# Design review: a 63-residue minibinder against the ApeA N-terminal domain

## The two chains and the site

The target is an ApeA N-terminal domain-containing protein from a Pseudomonas species.

Target sequence: MIDDFKRYLEHMPIKSDVSLSVLKGHLLIEELIWSLIRSKVVSSSELEKTRFSFEQLTYLARALSGDSGDSWVWDSVKKLNRIRNLLAHRLEPKNLNVKLSELYISIQKGLSEEKEISSIALVGELHWYLGALYLSLSARLHVKPKTLLGMSPEELAKIVLNE

Starting binder sequence: MTKKEYIKQLRSYFRQAQAAIDRGDKEEANRIKNELFELQRQSPFKADYLFYYLVGKLIILLK

The two are predicted to dock like this:
């Protein structure tokens, strides 16, 4: 989680448009999924010689991590992928705001049910929801077991600056 | 303080941090960072994801 948090900070700008935020959030999540897959297979290079759909990769990651139950995290990842596909294939995507709202509701409900209260009250702040989703996925995959919680200012500075 | 007041203050710092980062204003970024840590220290609540995100972005600017 700590290394994943630093990676998210490096690539997700504090001020960005919807399209850029969605594309970067999707790429960061795919990177998490591939990181798990590479750690679990005998020859990841053979897998990378062919194309898998993002959805296929999510189920492969679920199978390899043992995270087979339905969850708000995987439902939200699916919703994000649908929005990214919409943005990739249309100059003027219809119902974009509706689909974004569905994503926000999915994340907000999931975080509330897990009692992981965040700044979700900032409804409409896409990169906050993407950050929450990204870190929640990182925690479920157990790729980076260290956490942010309880961290002092000095500890956070060391991690972000590689000190 | 209430949870609502805590979140309201984080929103205020979010806007200030956006402006400081956009301008590259390291002096303002350092002030906001220090005030964010003080806000969290005085708060009875678990740190919100917004707190860590803002502090992280400000530290990167200050590097």
């Amino acid at each position: 989680m700590i290394d994943d948090f630093k990676r998210y900070l490096e690539h997700m700008p504090i001020k960005s448009d919807v399209s850029l935020s969605v594309l970067k959030g999707h790429l960061l999540i795919e990177e998490l999924i591939w990181s798990l897959i590479r750690s679990k297979v005998v020859s990841s290079s053979e897998l990378e010689k062919t194309r898998f759909s993002f959805e296929q990769l999510t189920y492969l990651a679920r199978a390899l991590s043992g995270d087979s139950g339905d969850s708000w995290v995987w439902d939200s990842v699916k919703k994000l992928n649908r929005i990214r596909n919409l943005l990739a294939h249309r100059l003027e995507p219809k119902n974009l705001n509706v689909k974004l709202s569905e994503l926000y509701i999915s994340i907000q409900k999931g975080l509330s049910e897990e009692k992981e209260i965040s700044s979700i009250a900032l409804v409409g702040e896409l990169h906050w929801y993407l950050g929450a989703l990204y870190l929640s996925l990182s925690a479920r995959l157990h790729v980076k077991p260290k956490t942010l919680l309880g961290m002092s200012p000095e500890e956070l500075a060391k991690i972000v600056l590689n000190e | 303080m209430t949870k609502k007041e805590y979140i309201k203050q984080l929103r205020s710092y979010f806007r200030q941090a956006q402006a400081a980062i956009d301008r590259g204003d390291k002096e303002e970024a350092n002030r906001i960072k220090n005030e964010l840590f003080e806000l969290q220290r005085q708060s009875p609540f678990k740190a919100d994801y917004l707190f860590y995100y803002l502090v992280g972005k400000l530290i990167i600017l200050l590097k």

Every structure and binding effect described here is a computed estimate, and only experiments could confirm it.

The target site is mostly nonpolar, with charge around it. Leu9, Leu156, Ala157, Val160 and Leu161 offer a greasy helical surface; Leu148 and Leu149 extend it through a loop, with Pro153 close by. Trp128 and His127 add aromatic surface, while Glu10, Glu113 and Glu125 supply negative charge and Lys15 a positive one. In the starting model, binder helix 3 covers much of this ground, helix 1 lies near target Ile14 and His127, and binder Phe37 reaches Pro153 from helix 2. This design is the first incumbent.

## The tail and outer face of helix 3

The first mutant carries Lys63Phe, at the binder's last residue. It ranks worse, so the incumbent stays. Lys63 rests against target Leu161, whereas Phe63 cannot be placed with confidence. A nonpolar residue beside leucine sounds reasonable, and the contacts do not explain why it falls short.

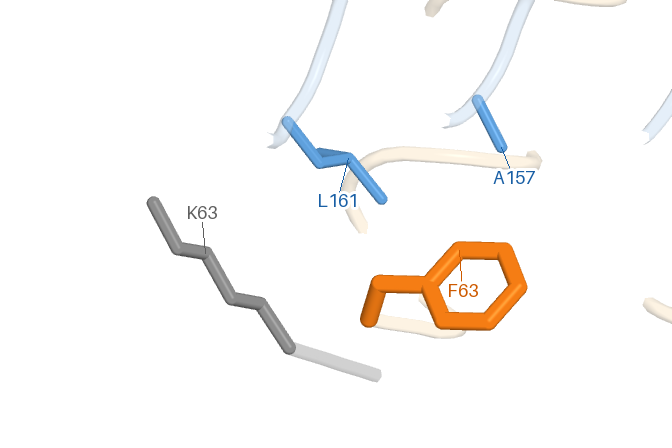
Binder Lys63Phe beside target Ala157 and Leu161, with the old side chain gray, the new one orange and the target's residues blue. In every panel, a dashed line is a polar contact in that particular model; the text goes by what most predictions agree on, which may be fewer bonds.

The next mutant pairs Leu54Val/Val55Ala on helix 3. Computed binding is about unchanged, and the incumbent stays. Leu54 has only a slight contact with target Ile14, while Val54 touches Trp128. At the neighboring position, Val55 sits against Leu156 and Ala55 hardly reaches it, probably because alanine is smaller. Binder Tyr6, Ile7 and Arg11 also gain contacts with the target's Ile117 and Ile120, so gains and losses may offset each other.

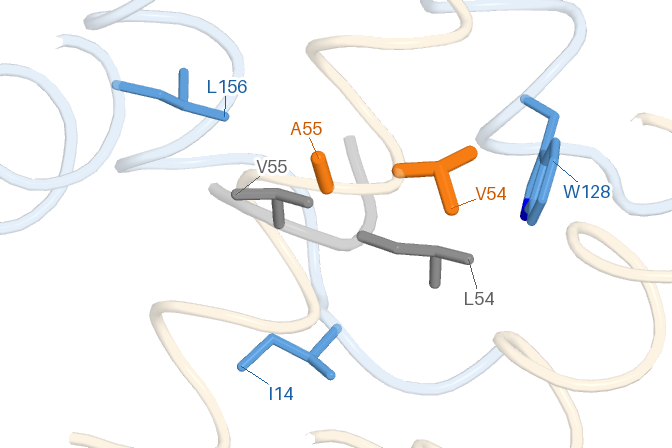
Binder Leu54Val and Val55Ala, with target Ile14, Trp128 and Leu156.

## Helix 1 and the connecting loop

Phe14Arg changes the middle of helix 1. The mutant ranks worse and is not carried forward. Phe14 lies against target Ile14 and His127; the model gives no dependable position for Arg14. A likely reason is that a charged side chain replaces an aromatic one on a largely nonpolar patch.

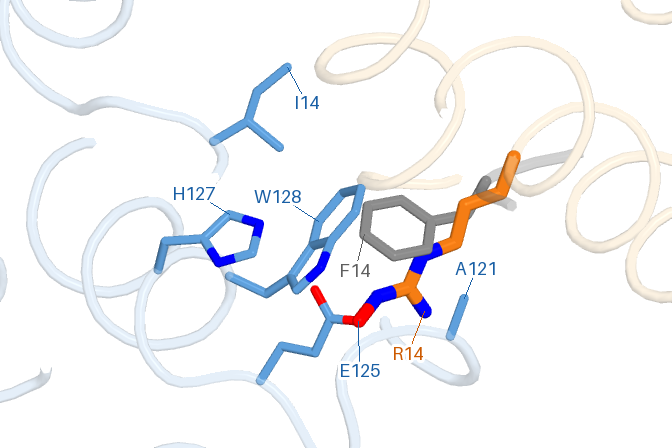
Binder Phe14Arg near target Ile14, Ala121, Glu125, His127 and Trp128.

Lys46Asp reverses a charge in the loop before helix 3. This substitution is expected to hurt, and the incumbent remains in place. Lys46 has no steady target contact, and Asp46 is not placed reliably, so the contacts leave the result unexplained.

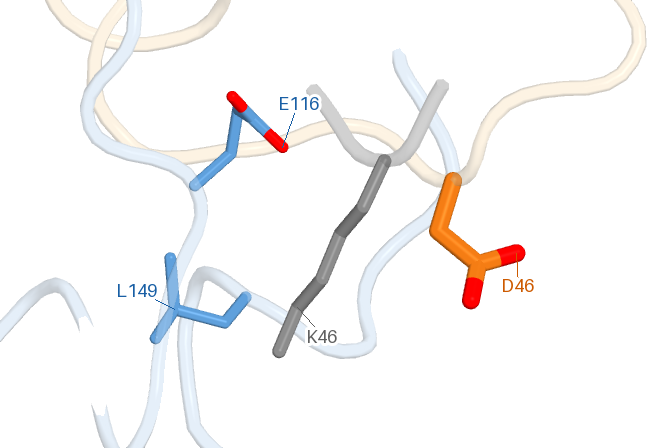
Binder Lys46Asp in the loop, near target Glu116 and Leu149.

## Helix 3 across Leu9 and Val160

Two substitutions on helix 3 come together in Lys57Arg/Ile60Phe. Computed binding goes up by a large margin, and this mutant becomes the incumbent. Arg57 keeps its predecessor's contact with target Leu9 and its side-chain hydrogen bond to the backbone of Met12, but gives up the bond to Leu9's backbone and the contacts with Pro13 and Ile14. Ile60 touches only Val160, while Phe60 also reaches Leu9 and Glu10. The larger aromatic side chain plausibly covers more of the nonpolar surface. The binder also shifts, and contacts change at Ile7, Phe14, Tyr49 and Tyr53, so the gain cannot be assigned to either substitution alone.

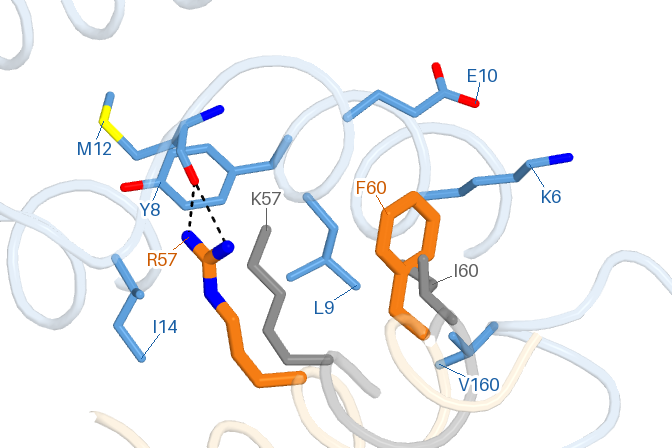
Binder Lys57Arg and Ile60Phe, with target Lys6, Tyr8, Leu9, Glu10, Met12, Ile14 and Val160.

Asp48Tyr/Phe60Met is tried on that new design. It ranks worse, and the incumbent holds. Asp48 touches target Ile117 and its side chain hydrogen-bonds to the backbone of Ser118; Tyr48 makes only slight contacts with Ser119, Ile120 and Leu149. Met60 keeps Leu9 and Glu10 but loses Val160. Elsewhere, Arg57 gains contacts while Gln18 and Asp22 lose theirs with Ile14 and Lys15. Losing a polar partner at 48 and aromatic cover at 60 could each contribute, and the pair does not separate them.

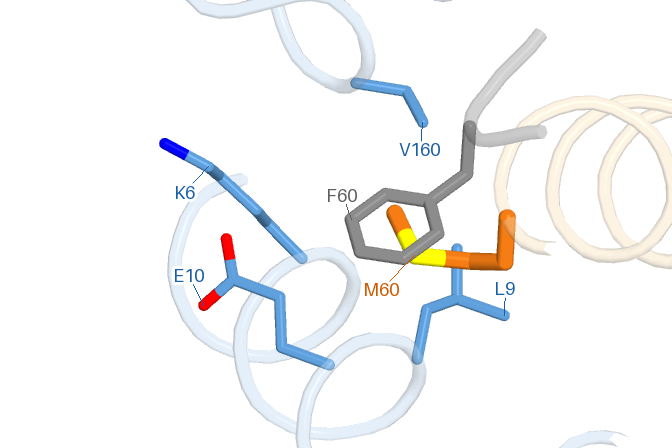
Binder Phe60Met, with target Lys6, Leu9, Glu10 and Val160.

## The loop and the helix 3 tyrosines

Asp48Ser/Tyr53Ala trims both positions. The mutant ranks about level with the incumbent, which stays. Ser48 has little more than a brush with target Leu111. Tyr53 touches Phe5, His127 and Trp128 and hydrogen-bonds to His127, both side chain and backbone; Ala53 sits against Tyr8 and Gly131, with its own backbone bonding to Tyr8. That is a lot to lose for no net change. The binder shifts, however, and Gln18 and Ile21 pick up Trp128, which may compensate.

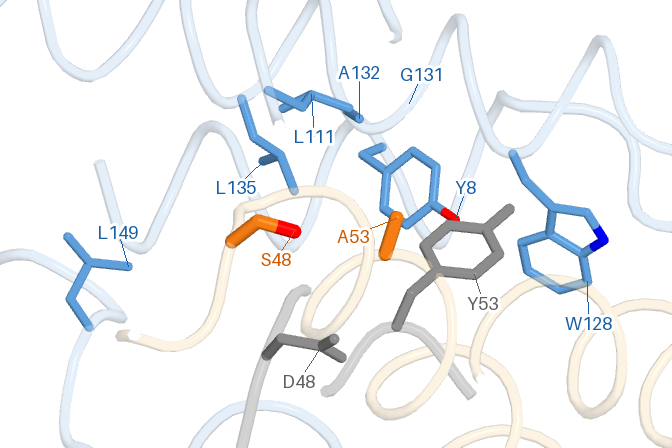
Binder Tyr53Ala and Asp48Ser, with target Tyr8, Leu111, Trp128, Gly131, Ala132, Leu135 and Leu149.

Tyr52Pro/Phe60Ile alters two more contact positions. Computed binding goes down, and the incumbent is kept. Tyr52 lies against target Leu148, Leu149, Met151 and Leu156, and its side chain hydrogen-bonds to Met151's backbone. Pro52 keeps the three leucines but loses Met151 altogether; proline has no polar side-chain group to replace that bond. Ile60 retains Leu9 and Val160 but not Glu10. Either change could be responsible.

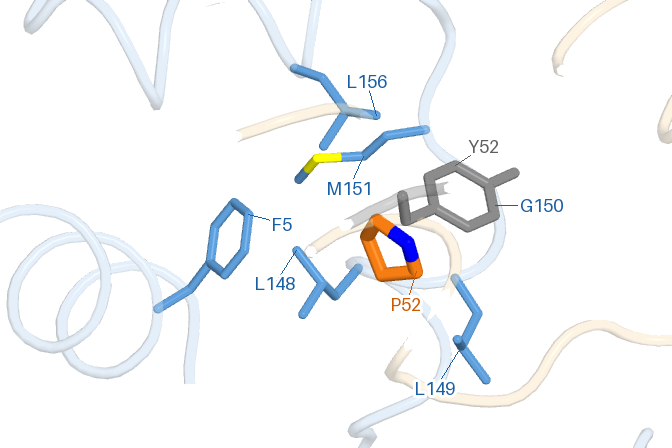
Binder Tyr52Pro, with target Phe5, Leu148, Leu149, Gly150, Met151 and Leu156.

## Helix 1 charges and the start of helix 3

Arg11Lys swaps one positive side chain for another on helix 1. The mutant ranks better and becomes the incumbent. Arg11 only grazes target Ala121 and Leu122, while Lys11 makes a firmer contact with Ala121. Ile7 loses Ser119 in the process. The charge is unchanged, and these small differences do not fully explain the improvement.

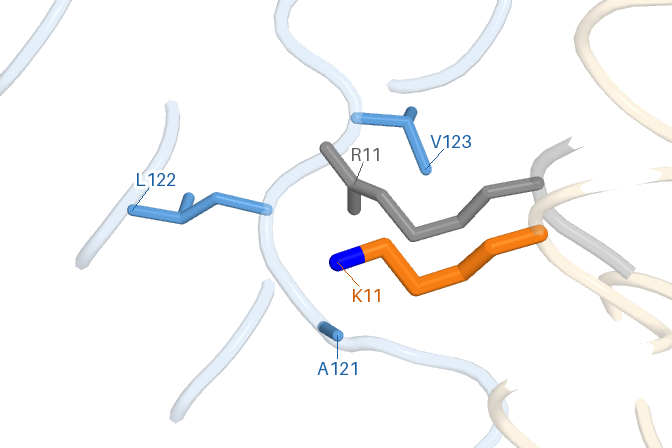
Binder Arg11Lys, with target Ala121, Leu122 and Val123.

Gln18Glu/Tyr49Pro joins a helix 1 substitution to one at the start of helix 3. The pair is expected to help, and it replaces the incumbent. Gln18 touches target Ile14 and Glu125 and hydrogen-bonds to His127; Glu18 has no steady contact. Tyr49 lies on Trp128 and Leu148, whereas Pro49 meets Leu111, Ala132 and Leu149. The binder shifts: Lys11 now reaches Trp128 and hydrogen-bonds to Tyr129, and Arg15 also touches Trp128. A compact, nonpolar proline suits its new neighbors, but the credit belongs to the pair.

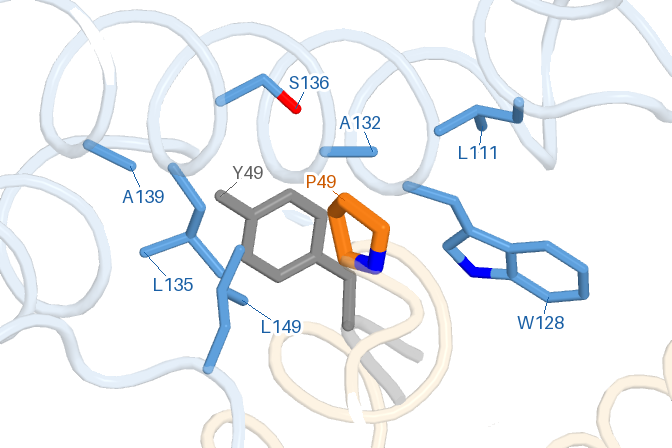
Binder Tyr49Pro, with target Leu111, Trp128, Ala132, Leu135, Ser136, Ala139 and Leu149.

## Around Trp128 and His127

Ala47Leu/Tyr53Thr changes the loop and the center of helix 3. Computed binding falls sharply, and the incumbent stays. Residue 47 has only slight contacts before and after. Tyr53 now spans target Phe5, Tyr8, Leu9, His127, Trp128 and Gly131, with a hydrogen bond to His127; Thr53 keeps only Trp128. Lys11 also loses Trp128 and Tyr129, and Arg15 loses its salt bridge with Glu125. The smaller, non-aromatic threonine probably leaves much of this surface uncovered, though the pair alone cannot prove it.

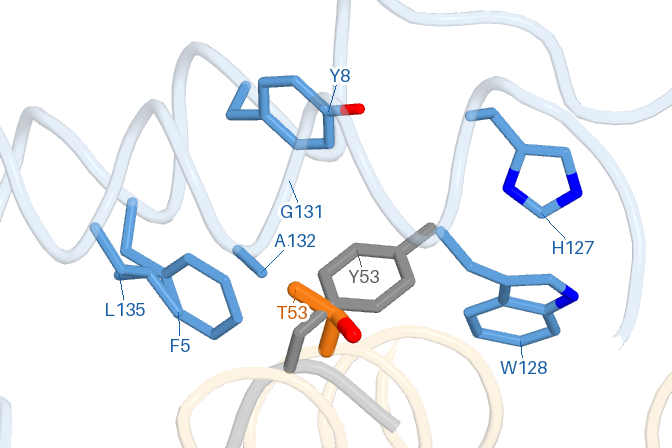
Binder Tyr53Thr, with target Phe5, Tyr8, His127, Trp128, Gly131, Ala132 and Leu135.

Phe14Ile returns to helix 1. This mutant ranks far worse and is set aside. Both side chains touch target Trp128, so the direct contact looks similar on paper. The neighbors differ: Lys11 again loses Trp128 and Tyr129, and Arg15 loses Glu125, while Glu18 gains Trp128. Isoleucine lacks the aromatic ring, which may make it a poorer partner for tryptophan.

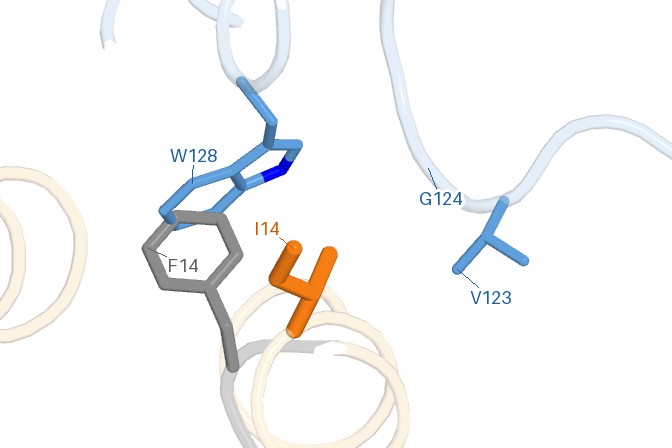
Binder Phe14Ile, with target Val123, Gly124 and Trp128 and the old binder laid onto the new pose.

## Positive side chains on both helices

Lys11Arg/Arg57Ile tests one position on each helix. The mutant is expected to hurt badly, and the incumbent stays. Lys11 forms a salt bridge with target Glu113, touches Trp128 and hydrogen-bonds to Tyr129; Arg11 is left with Leu122. Arg57's side chain hydrogen-bonds to the backbones of Leu9 and Met12, while Ile57 touches Phe5 and Trp128 instead. The binder shifts, and Arg15 loses both Glu125 and Trp128. Isoleucine cannot make Arg57's polar contacts, but the two substitutions remain entangled.

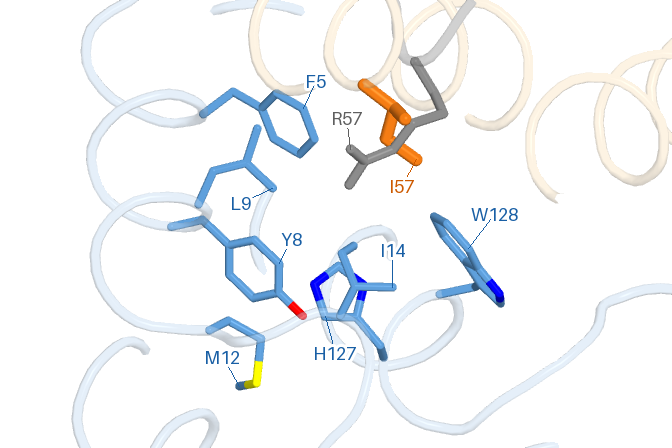
Binder Arg57Ile, with target Phe5, Tyr8, Leu9, Met12, Ile14, His127 and Trp128.

Tyr13Lys places a positive charge on helix 1. It ranks better and becomes the incumbent. Neither side chain has a steady target contact. Nearby, Lys11 gains a hydrogen bond to target Tyr104 and contacts with Glu125 and Tyr129, while Tyr52 loses Gly150. How residue 13 would bring this about is not clear from the contacts.

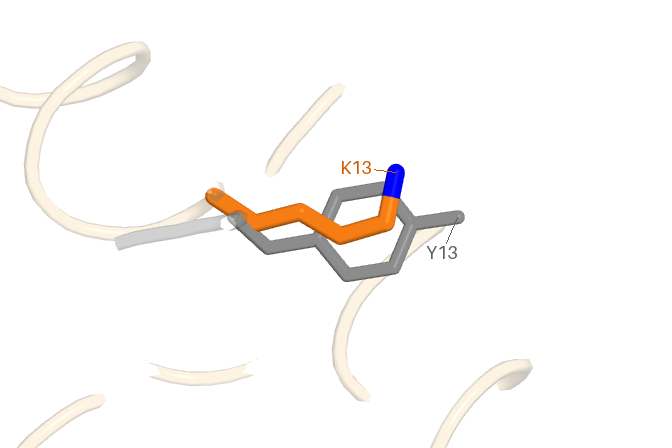
Binder Tyr13Lys on helix 1, with no target residue close enough to be drawn.

## The loop and the Pro153 side

Ala47Leu appears here by itself. It makes little difference to computed binding, and the incumbent stays. Leu47 settles on target Leu149, which Ala47 only grazes, and Lys4 gains a salt bridge with Glu114. Against that, Lys11 loses its bond to Tyr104 and Tyr52 its bond to Leu148's backbone. Because this substitution is nearly neutral alone, Tyr53Thr looks the likelier source of the earlier pair's sharp fall, although the two backgrounds differ at residue 13.

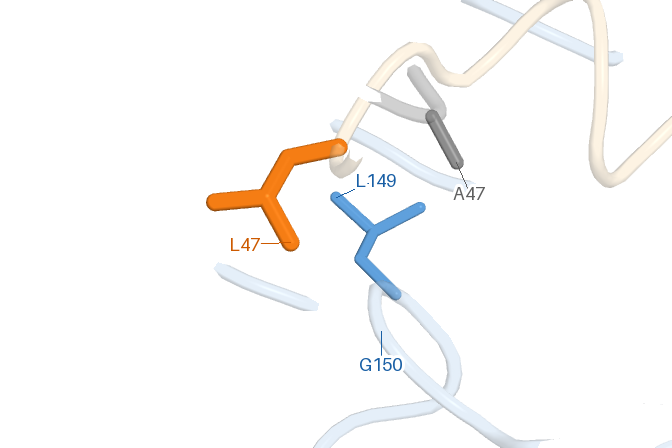
Binder Ala47Leu, with target Leu149 and Gly150.

Phe37Asp/Gly56Glu puts acidic residues on helices 2 and 3. Computed binding drops sharply, and the incumbent is retained. Phe37 sits on target Pro153, and Gly56 lies lightly against Phe5, Leu9, Leu156 and Val160. Neither acidic replacement is placed reliably. Negative charge is a poor match for these nonpolar neighbors, but the pair does not show which change matters more.

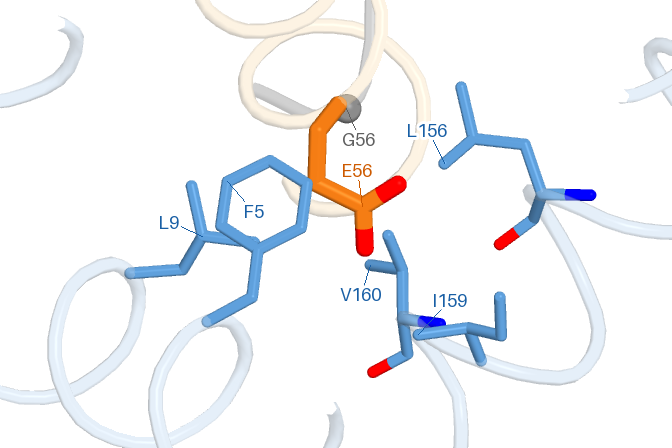
Binder Gly56Glu, with target Phe5, Leu9, Leu156, Ile159 and Val160 and the variant laid onto the earlier design's pose.

## The complete interface

The overall best is the Tyr13Lys mutant, which also carries Arg11Lys, Gln18Glu, Tyr49Pro, Lys57Arg and Ile60Phe. It ranks far better than the starting design, and its predicted interface is confident.

Final binder sequence: MTKKEYIKQLKSKFRQAEAAIDRGDKEEANRIKNELFELQRQSPFKADPLFYYLVGRLIFLLK

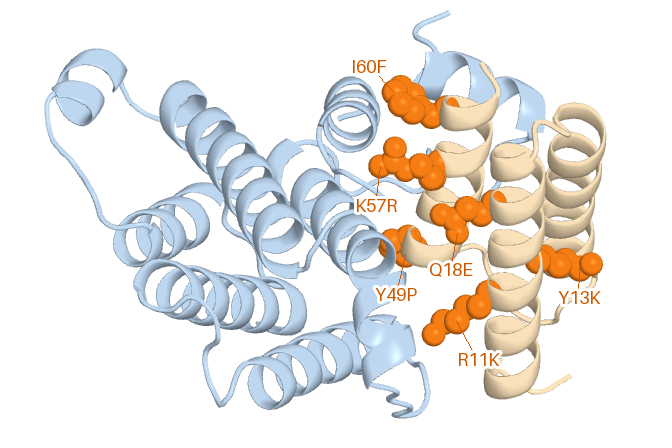
The whole final complex, with the target pale blue, the binder pale orange and the side chains that differ from the start shown as orange spheres.

## What this target wants from a binder

The predictions favor a broad nonpolar and aromatic face on helix 3. Position 60 seems to want phenylalanine over Leu9 and Val160: methionine and isoleucine both appear in worse-ranked pairs. Tyr52 is worth keeping for its mix of nonpolar contacts and hydrogen bonds to the 148–151 loop. Ile59, never varied, covers Leu156, Ala157, Val160 and Leu161. Tyr53 spans the center; alanine is tolerated in an earlier pose alongside Asp48Ser, but threonine appears costly in the later one. Pro49 fits beside Leu111 and Ala132, though its benefit arrives together with Gln18Glu.

On helix 1, Phe14 should stay aromatic, since arginine and isoleucine both rank worse. Lysine is favored at 11, where it reaches Glu125, Trp128 and Tyr129, with Arg15 beside it pairing with Glu125. At 57, a long, positively charged side chain that can bond to the backbones of Leu9 and Met12 looks best, although both tests there include a second substitution.

The main things to avoid are acidic residues at 37 and 56, against the nonpolar surface, and aspartate at 46. Phenylalanine at 63 is also disfavored, a reminder that adding greasy bulk is not enough by itself. Asp48 remains an open question: it ends up near Glu113, a like charge, yet serine is neutral and tyrosine worse, each tested only in a pair.